The target was the ribosome maturation factor RimM from Legionellales.

Target sequence: MNNKTNWVIIGRFGRPHGIKGFVTVHSFTDPADNILRYNDWHVFLNKQWQPLKLLTIEVRSKAIIAQIEGYPKRELVSALTNLDIGVQESQLAALAPGEYYWYQLIGMSVINSKGDLFGKVVEIMPTGSNDVLVVEGEKRHLIPYLPGQFVINVDESQQVITVDWDMNF

Starting minibinder sequence: QAELEARLARYERARAEAEKSLAKVKARRDRLAGFEGDPSIKDPRGRSYSELSRMISDLEELIGYFDRVIEAIEAELAAQ

Predicted starting complex, target first:
């Protein structure tokens, strides 16, 4: 398995904080304090992932700050500024709710009420707001998965999704 | 007239949501600057730079679809 070679960028070091080697951590997780759920942090330095030992991490109202072993002073820790923080992909959280339902949609045919065939669902694009059906037929169609608005019906027995969507726009 | 205005409002809301999604996906891709060609580097939601770029392109295409539908409805309203 090659999954051990995949890395997740969970954050980036900011500026030094104070004189005792604290450094700001910019979290890329949502919520921001989820960055604390990851261990075995690495920094991307000299084109390599190099392990870090976290000594302290503090979540404040407007900042996350950390002390890193080997960087006890402001002058030393400034070398980390703007460097990426990564963990191996195996540390990603469990599957998001709803991924099982997305699996059921893959391969379904997509039609509108006029009988136009758009093609088959090949992917669900989770955008952070609404999921989008990626439908491949003669061309690629992107249809928001919004039941009662653009998605009229999902018929699992017939493997058909009926949409309120115009093929020719 | 009222039916067309309701339909227009629906597409305008959908367009606004797509714009929000686009901004979020762009921010996620920007965080992977420096790793553009490396599919082994992911954001915290498990997407690489190239995958996020494809999502951006798709969202721009969807916004384009909404723009065309909105323009058609506005033209129809103006003809009333």
């Amino acid at each position: 398995m090659n999954n051990k070679t995949n890395w997740v960028i969970i954050g980036r070091f900011g500026r030094p904080h104070g004189i005792k080697g604290f450094v700001t951590v910019h979290s890329f997780t949502d919520p921001a304090d989820n960055i604390l759920r990851y261990n075995d942090w690495h920094v991307f330095l000299n084109k390599q992932w190099q392990p870090l030992k976290l000594l302290t991490i503090e979540v404040r109202s407007k900042a996350i700050i950390a002390q890193i072993e080997g960087y006890p002073k402001r002058e030393l820790v400034s070398a980390l500024t703007n460097l990426d923080i990564g963990v191996q992909e195996s540390q990603l959280a469990a599957l998001a709710p709803g991924e099982y339902y997305w699996y059921q949609l893959i391969g379904m045919s997509v039609i509108n009420s006029k009988g136009d065939l758009f093609g088959k669902v090949v992917e669900i694009m989770p955008t952070g707001s609404n999921d989008v059906l990626v439908v491949e037929g003669e061309k690629r169609h992107l249809i928001p998965y919004l039941p009662g608005q653009f998605v009229i019906n999902v018929d699992e027995s017939q493997q058909v999704i009926t949409v309120d969507w115009d093929m020719n726009f | 007239q009222a039916e067309l205005e309701a339909r227009l409002a629906r597409y305008e809301r959908a367009r606004a949501e797509a714009e929000k999604s686009l901004a979020k996906v762009k921010a996620r891709r920007d965080r992977l600057a420096g790793f553009e060609g490396d599919p082994s580097i992911k954001d915290p939601r498990g997407r690489s730079y190239s995958e996020l770029s494809r999502m951006i392109s798709d969202l721009e295409e969807l916004i384009g679809y909404f723009d065309r539908v909105i323009e058609a409805i506005e033209a129809e309203l103006a003809a009333q």

All structures and effects described here came from a prediction model, not from measurement, and real binding may differ.

The first candidate carried Glu17Gln in helix 1 of the binder, where the glutamate had grazed target Ser129 and Asn130. When introduced into this binder, the substitution had essentially no predicted effect on binding. Gln17 formed a hydrogen bond to Asn130, apparently of little net value, and the starting design remained the running best.

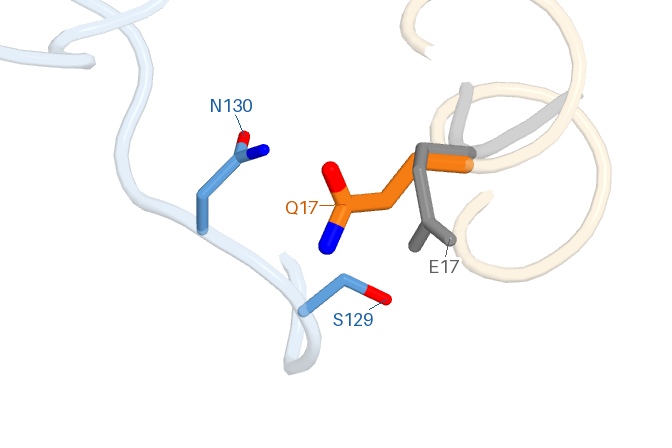
Glu17Gln near target Ser129 and Asn130, with the old side chain in gray, the new one in orange and target residues in blue. Only one of the repeated predictions is pictured each time, with dashes for its possible hydrogen bonds; the discussion ignores those that don't recur across predictions.

Arg10Met replaced a helix 1 arginine that formed a salt bridge with target Asp164 and a hydrogen bond to the Gln149 backbone. The expected effect on affinity was negligible, and the substitution was set aside. Met10 lay against target Phe150 while binder Arg7 took over the bridge to Asp164, which may have offset the loss.

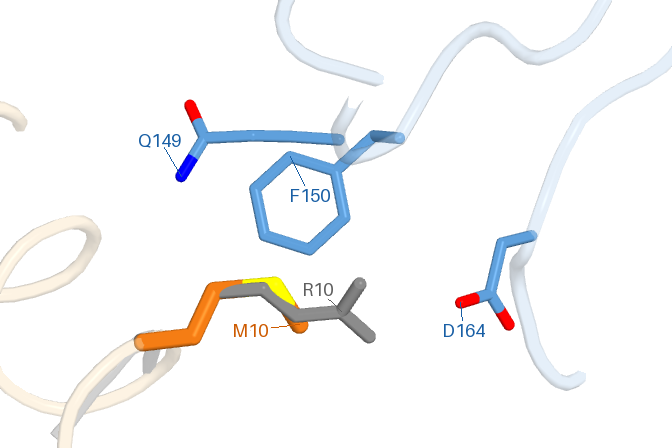
Arg10Met beside target Gln149, Phe150 and Asp164.

Met55Ala shortened a helix 2 side chain that rested on target Met125. Bearing this substitution, the binder was predicted to bind less strongly, and the candidate was dropped. Its placement on the target was too uncertain for new contacts to be assigned, but alanine was plausibly too small to maintain the hydrophobic contact.

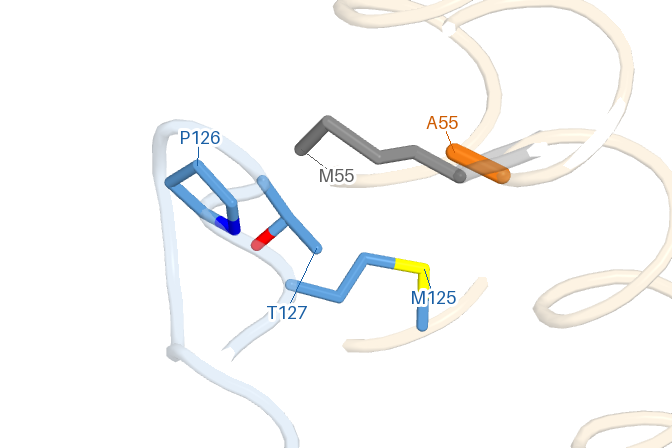
Met55Ala with target Met125, Pro126 and Thr127.

Pro44Val altered the binder's loop where it met target Phe28 and Thr29. Once introduced, it left modelled binding about the same and was not kept. Val44 contacted target Ile10 and Phe28, suggesting that either small nonpolar side chain could serve here.

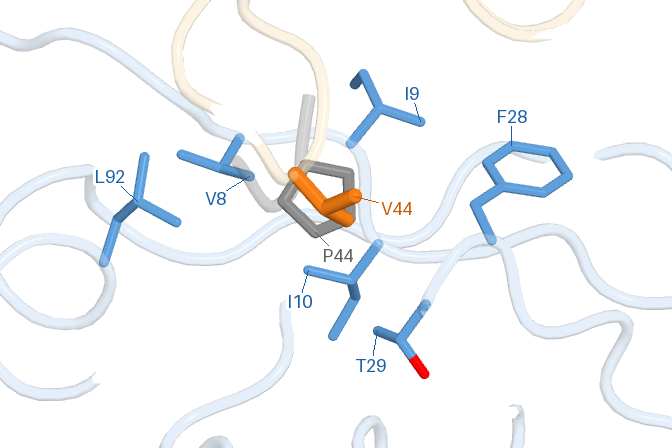
Pro44Val among target residues including Ile10, Phe28 and Thr29.

Arg31Glu+Phe35Arg changed two positions together. In helix 1, Arg31 had leaned on target Phe28 and hydrogen-bonded through its backbone to target Arg12, while Phe35 in the loop had covered target Ile9 and Phe44. No appreciable effect on affinity was expected, and the running best stood. Neither new residue held a stable contact, although binder Arg47 gained a hydrogen bond to the backbone of target Pro126. The contacts did not readily explain why the losses cost so little.

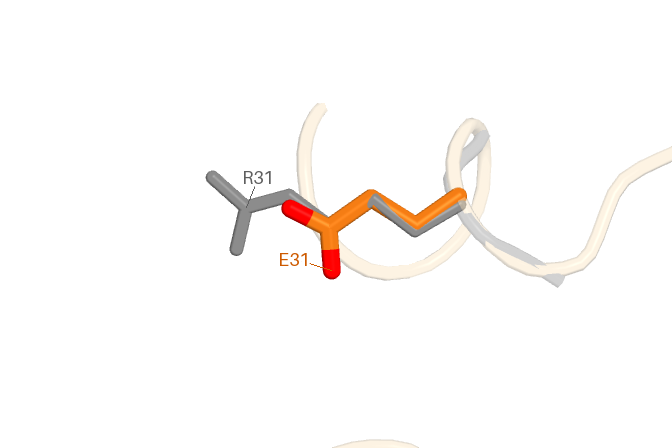
Arg31Glu, with the earlier binder superimposed on the new pose and no target residue near enough to be drawn.

Ser21Asp replaced a helix 1 serine that sat against target Thr127 and hydrogen-bonded to both Thr127 and Ser129. With this substitution, the binder was predicted to bind more strongly, and it became the running best. Asp21 preserved those contacts and added a hydrogen bond to the Ser129 backbone; elsewhere, binder Arg7 paired with target Asp166. A carboxylate can accept several hydrogen bonds at once, which probably suited the hydroxyls and backbone amides of this target loop.

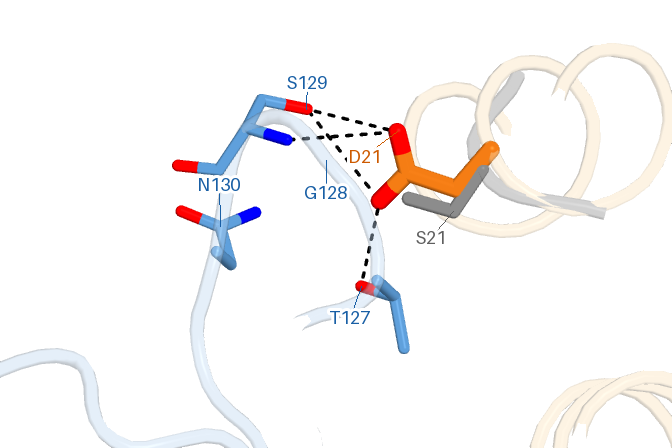
Ser21Asp beside target Thr127, Gly128, Ser129 and Asn130.

Arg7Leu+Tyr65Phe changed the arginine paired with target Asp166 and a helix 2 tyrosine that lay against target Trp165 and Phe169 while hydrogen-bonding to the Asp166 backbone. When introduced together, the substitutions impaired predicted binding and were discarded. Leu7 made no lasting contact, and Phe65 kept the aromatic contacts without the hydrogen bond. Binder Arg68 also stopped resting on Phe169, although binder Glu61 gained a salt bridge to target Arg140. Losing both polar links to Asp166 was a plausible cause, but neither substitution was tested alone.

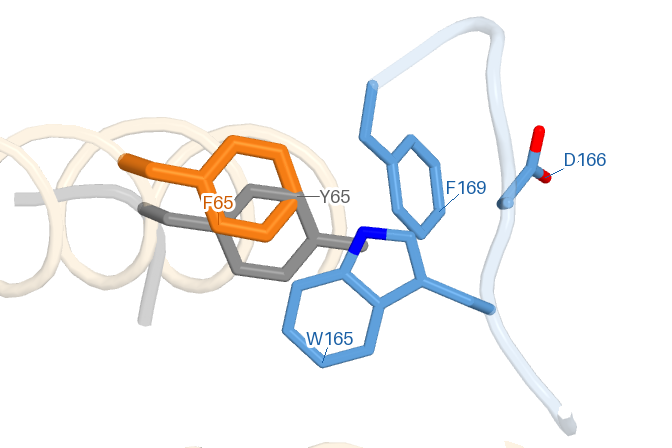
Tyr65Phe with target Trp165, Asp166 and Phe169.

Arg7Trp+Ala14Lys replaced the same arginine along with a helix 1 alanine that touched target Phe150. The computed effect on affinity was detrimental, so the running best was retained. Trp7 only brushed target Asp164, and Lys14 still met Phe150, but binder Arg10 and Arg68 lost their packing against Phe150 and Phe169, respectively. The missing salt bridge, crowding by the longer lysine, or both could have been responsible.

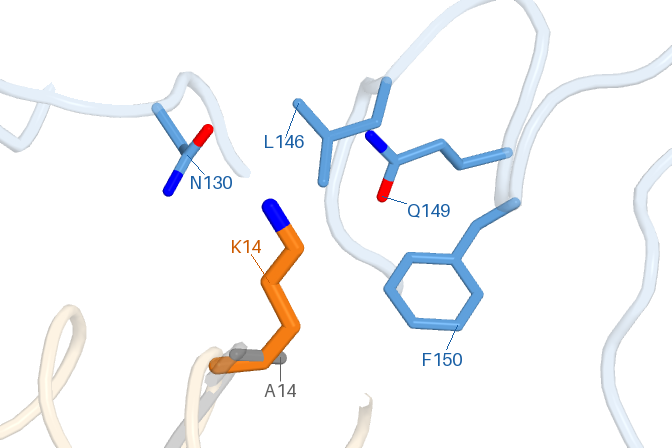
Ala14Lys among target Asn130, Leu146, Gln149 and Phe150.

Arg10Met+Asp58Tyr altered both helices. Arg10 had contacted target Gln149, Phe150 and Asp164, while Asp58 had touched target Met125 and Leu142 and formed a salt bridge with Arg140. Bearing both substitutions, the binder was predicted to bind more strongly, and both were carried forward. Met10 rested on Gln149 and Phe150, and Tyr58 spread across target Met125, Val134, Arg140 and Leu142. Binder Glu61 now paired with Arg140, binder Arg54 no longer lay near that like charge, and binder Arg7 switched from Asp166 to Asp164. Because Arg10Met alone had been neutral in the starting design, the likelier source of the gain was the tyrosine ring covering a largely hydrophobic strand surface, though a joint effect could not be excluded.

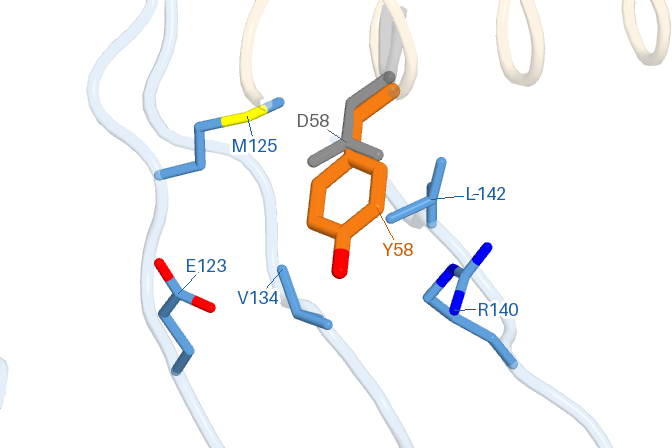
Asp58Tyr with target Glu123, Met125, Val134, Arg140 and Leu142.

Tyr65Asn exchanged the tyrosine that contacted target Trp165, Phe169 and the Asp166 backbone for a small amide. When introduced into the running best, it severely impaired predicted binding and was rejected. Asn65 had no persistent partner, probably because it offered neither a broad surface for the target's rings nor the reach for the hydrogen bond.

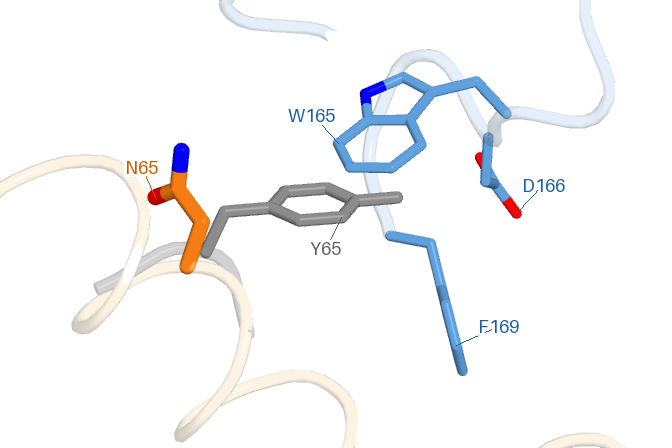
Tyr65Asn near target Trp165, Asp166 and Phe169.

Ala14Pro returned to the helix 1 alanine lying against target Phe150. The expected effect on affinity was beneficial, and this candidate became the running best. Pro14 kept the Phe150 contact, the binder's Met10 backbone hydrogen-bonded to target Gln149, and binder Asp21 and Phe66 gained contacts with target Gly128 and Pro144, respectively. Proline usually disrupts helices, but here its compact ring may have subtly adjusted how the helix sat on the target.

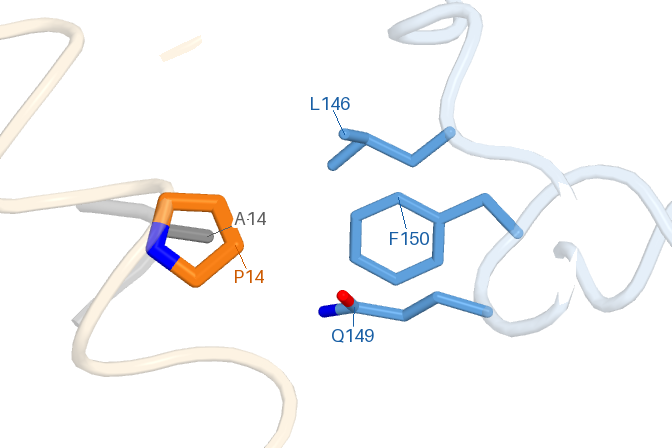
Ala14Pro beside target Leu146, Gln149 and Phe150.

Lys42Met changed a loop residue whose backbone hydrogen-bonded to the backbones of target Trp7 and Ile9. Bearing this substitution, the binder was predicted to bind with much the same strength, and it was not adopted. Met42 added contacts with target Asn6 and Glu89, while binder Arg31 lost a hydrogen bond to target Phe28 and binder Pro44 lost contact with target Val8. The backbone pairing survived and likely mattered more than the side chain.

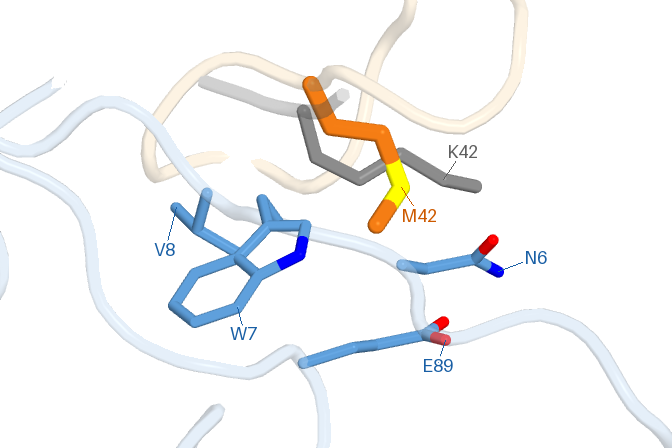
Lys42Met with target Asn6, Trp7, Val8 and Glu89.

Lys20Arg replaced a helix 1 lysine that only skimmed target Ser129. Its introduction made no real difference to modelled binding, and the running best stood. Arg20 was equally peripheral, as might be expected of an exchange between like charges at the interface's edge.

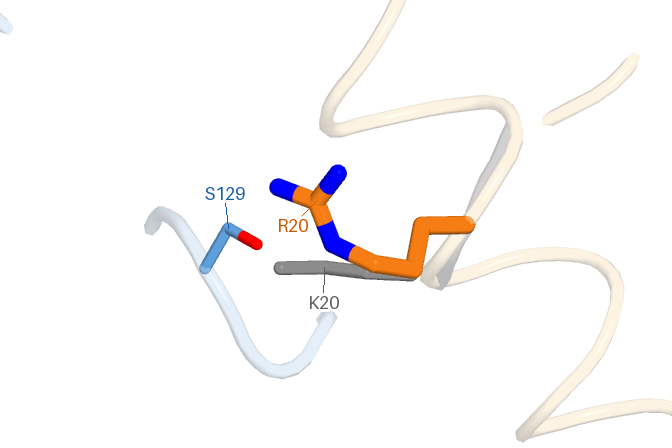
Lys20Arg near target Ser129.

Phe35Tyr added a hydroxyl to the loop residue covering target Ile9 and Phe44. The predicted effect on affinity was negligible, and phenylalanine was retained. Tyr35 stayed on Ile9 but traded Phe44 for contact and a hydrogen bond with target Asp84, apparently an even exchange.

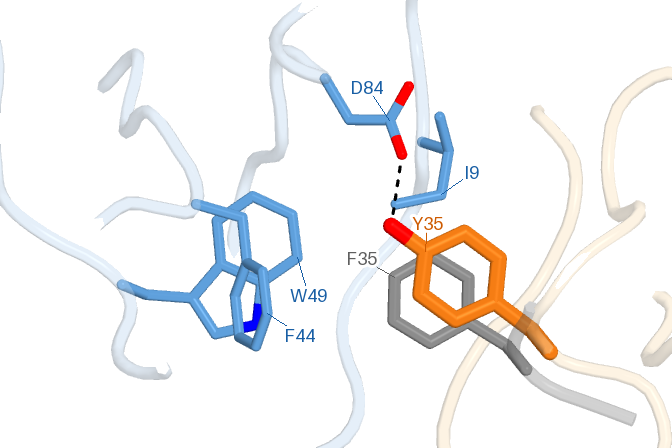
Phe35Tyr among target Ile9, Phe44, Trp49 and Asp84.

Glu17Ser+Val25Ser placed two serines in helix 1. In the running best, Glu17 lay against target Ser129 and hydrogen-bonded to Asn130, while Val25 lightly touched target Thr127. Bearing the pair, the binder was predicted to bind less strongly, and neither was kept. Ser17 scarcely reached Ser129 and Asn130, Ser25 had no stable partner, and binder Arg31 lost its hydrogen bond to the target's Phe28 backbone. Shorter reach or serine's modest helix propensity may have contributed, but the two substitutions could not be separated.

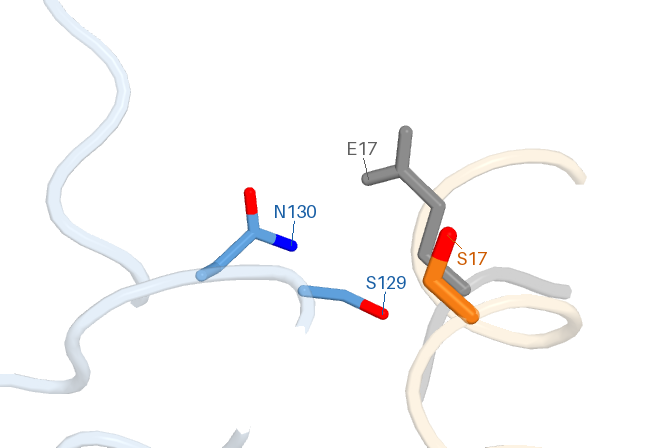
Glu17Ser beside target Ser129 and Asn130.

The best design overall carried Arg10Met+Ala14Pro+Ser21Asp+Asp58Tyr. It was predicted to bind far better than the starting design, and its interface was modelled with confidence.

Final sequence: QAELEARLAMYERPRAEAEKDLAKVKARRDRLAGFEGDPSIKDPRGRSYSELSRMISYLEELIGYFDRVIEAIEAELAAQ

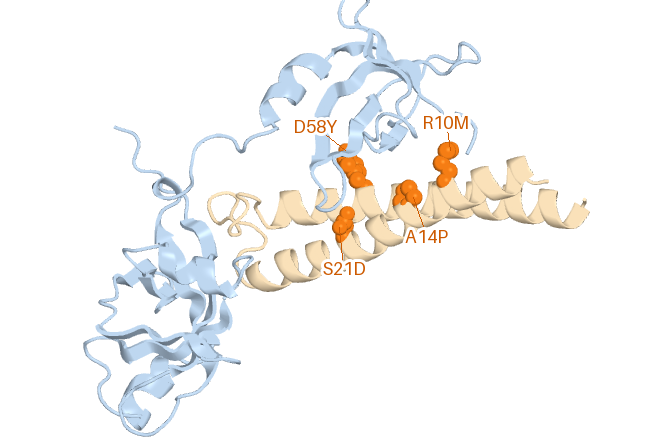
The whole final complex, with the target in pale blue, the binder in pale orange and the side chains that differ from the start as orange spheres.

Taken together, the predictions favored large side chains on helix 2 of the binder: tyrosine at position 65 against target Trp165 and Phe169, methionine at 55 against target Met125, and probably tyrosine at 58 across the neighboring hydrophobic strands. On helix 1, they favored aspartate at 21 to accept hydrogen bonds from target Thr127 and Ser129, and a compact proline at 14 against target Phe150. The binder's loop paired with the backbone of target Trp7 and Ile9 and tolerated the side chains tried at 35, 42 and 44. The predictions argued against shortening Met55 and, above all, Tyr65. Less certainly, since the evidence came from paired substitutions, they also disfavored nonpolar replacements for Arg7 near target Asp164 and Asp166, loss of the Tyr65 hydroxyl, lysine at 14, and serines at 17 and 25.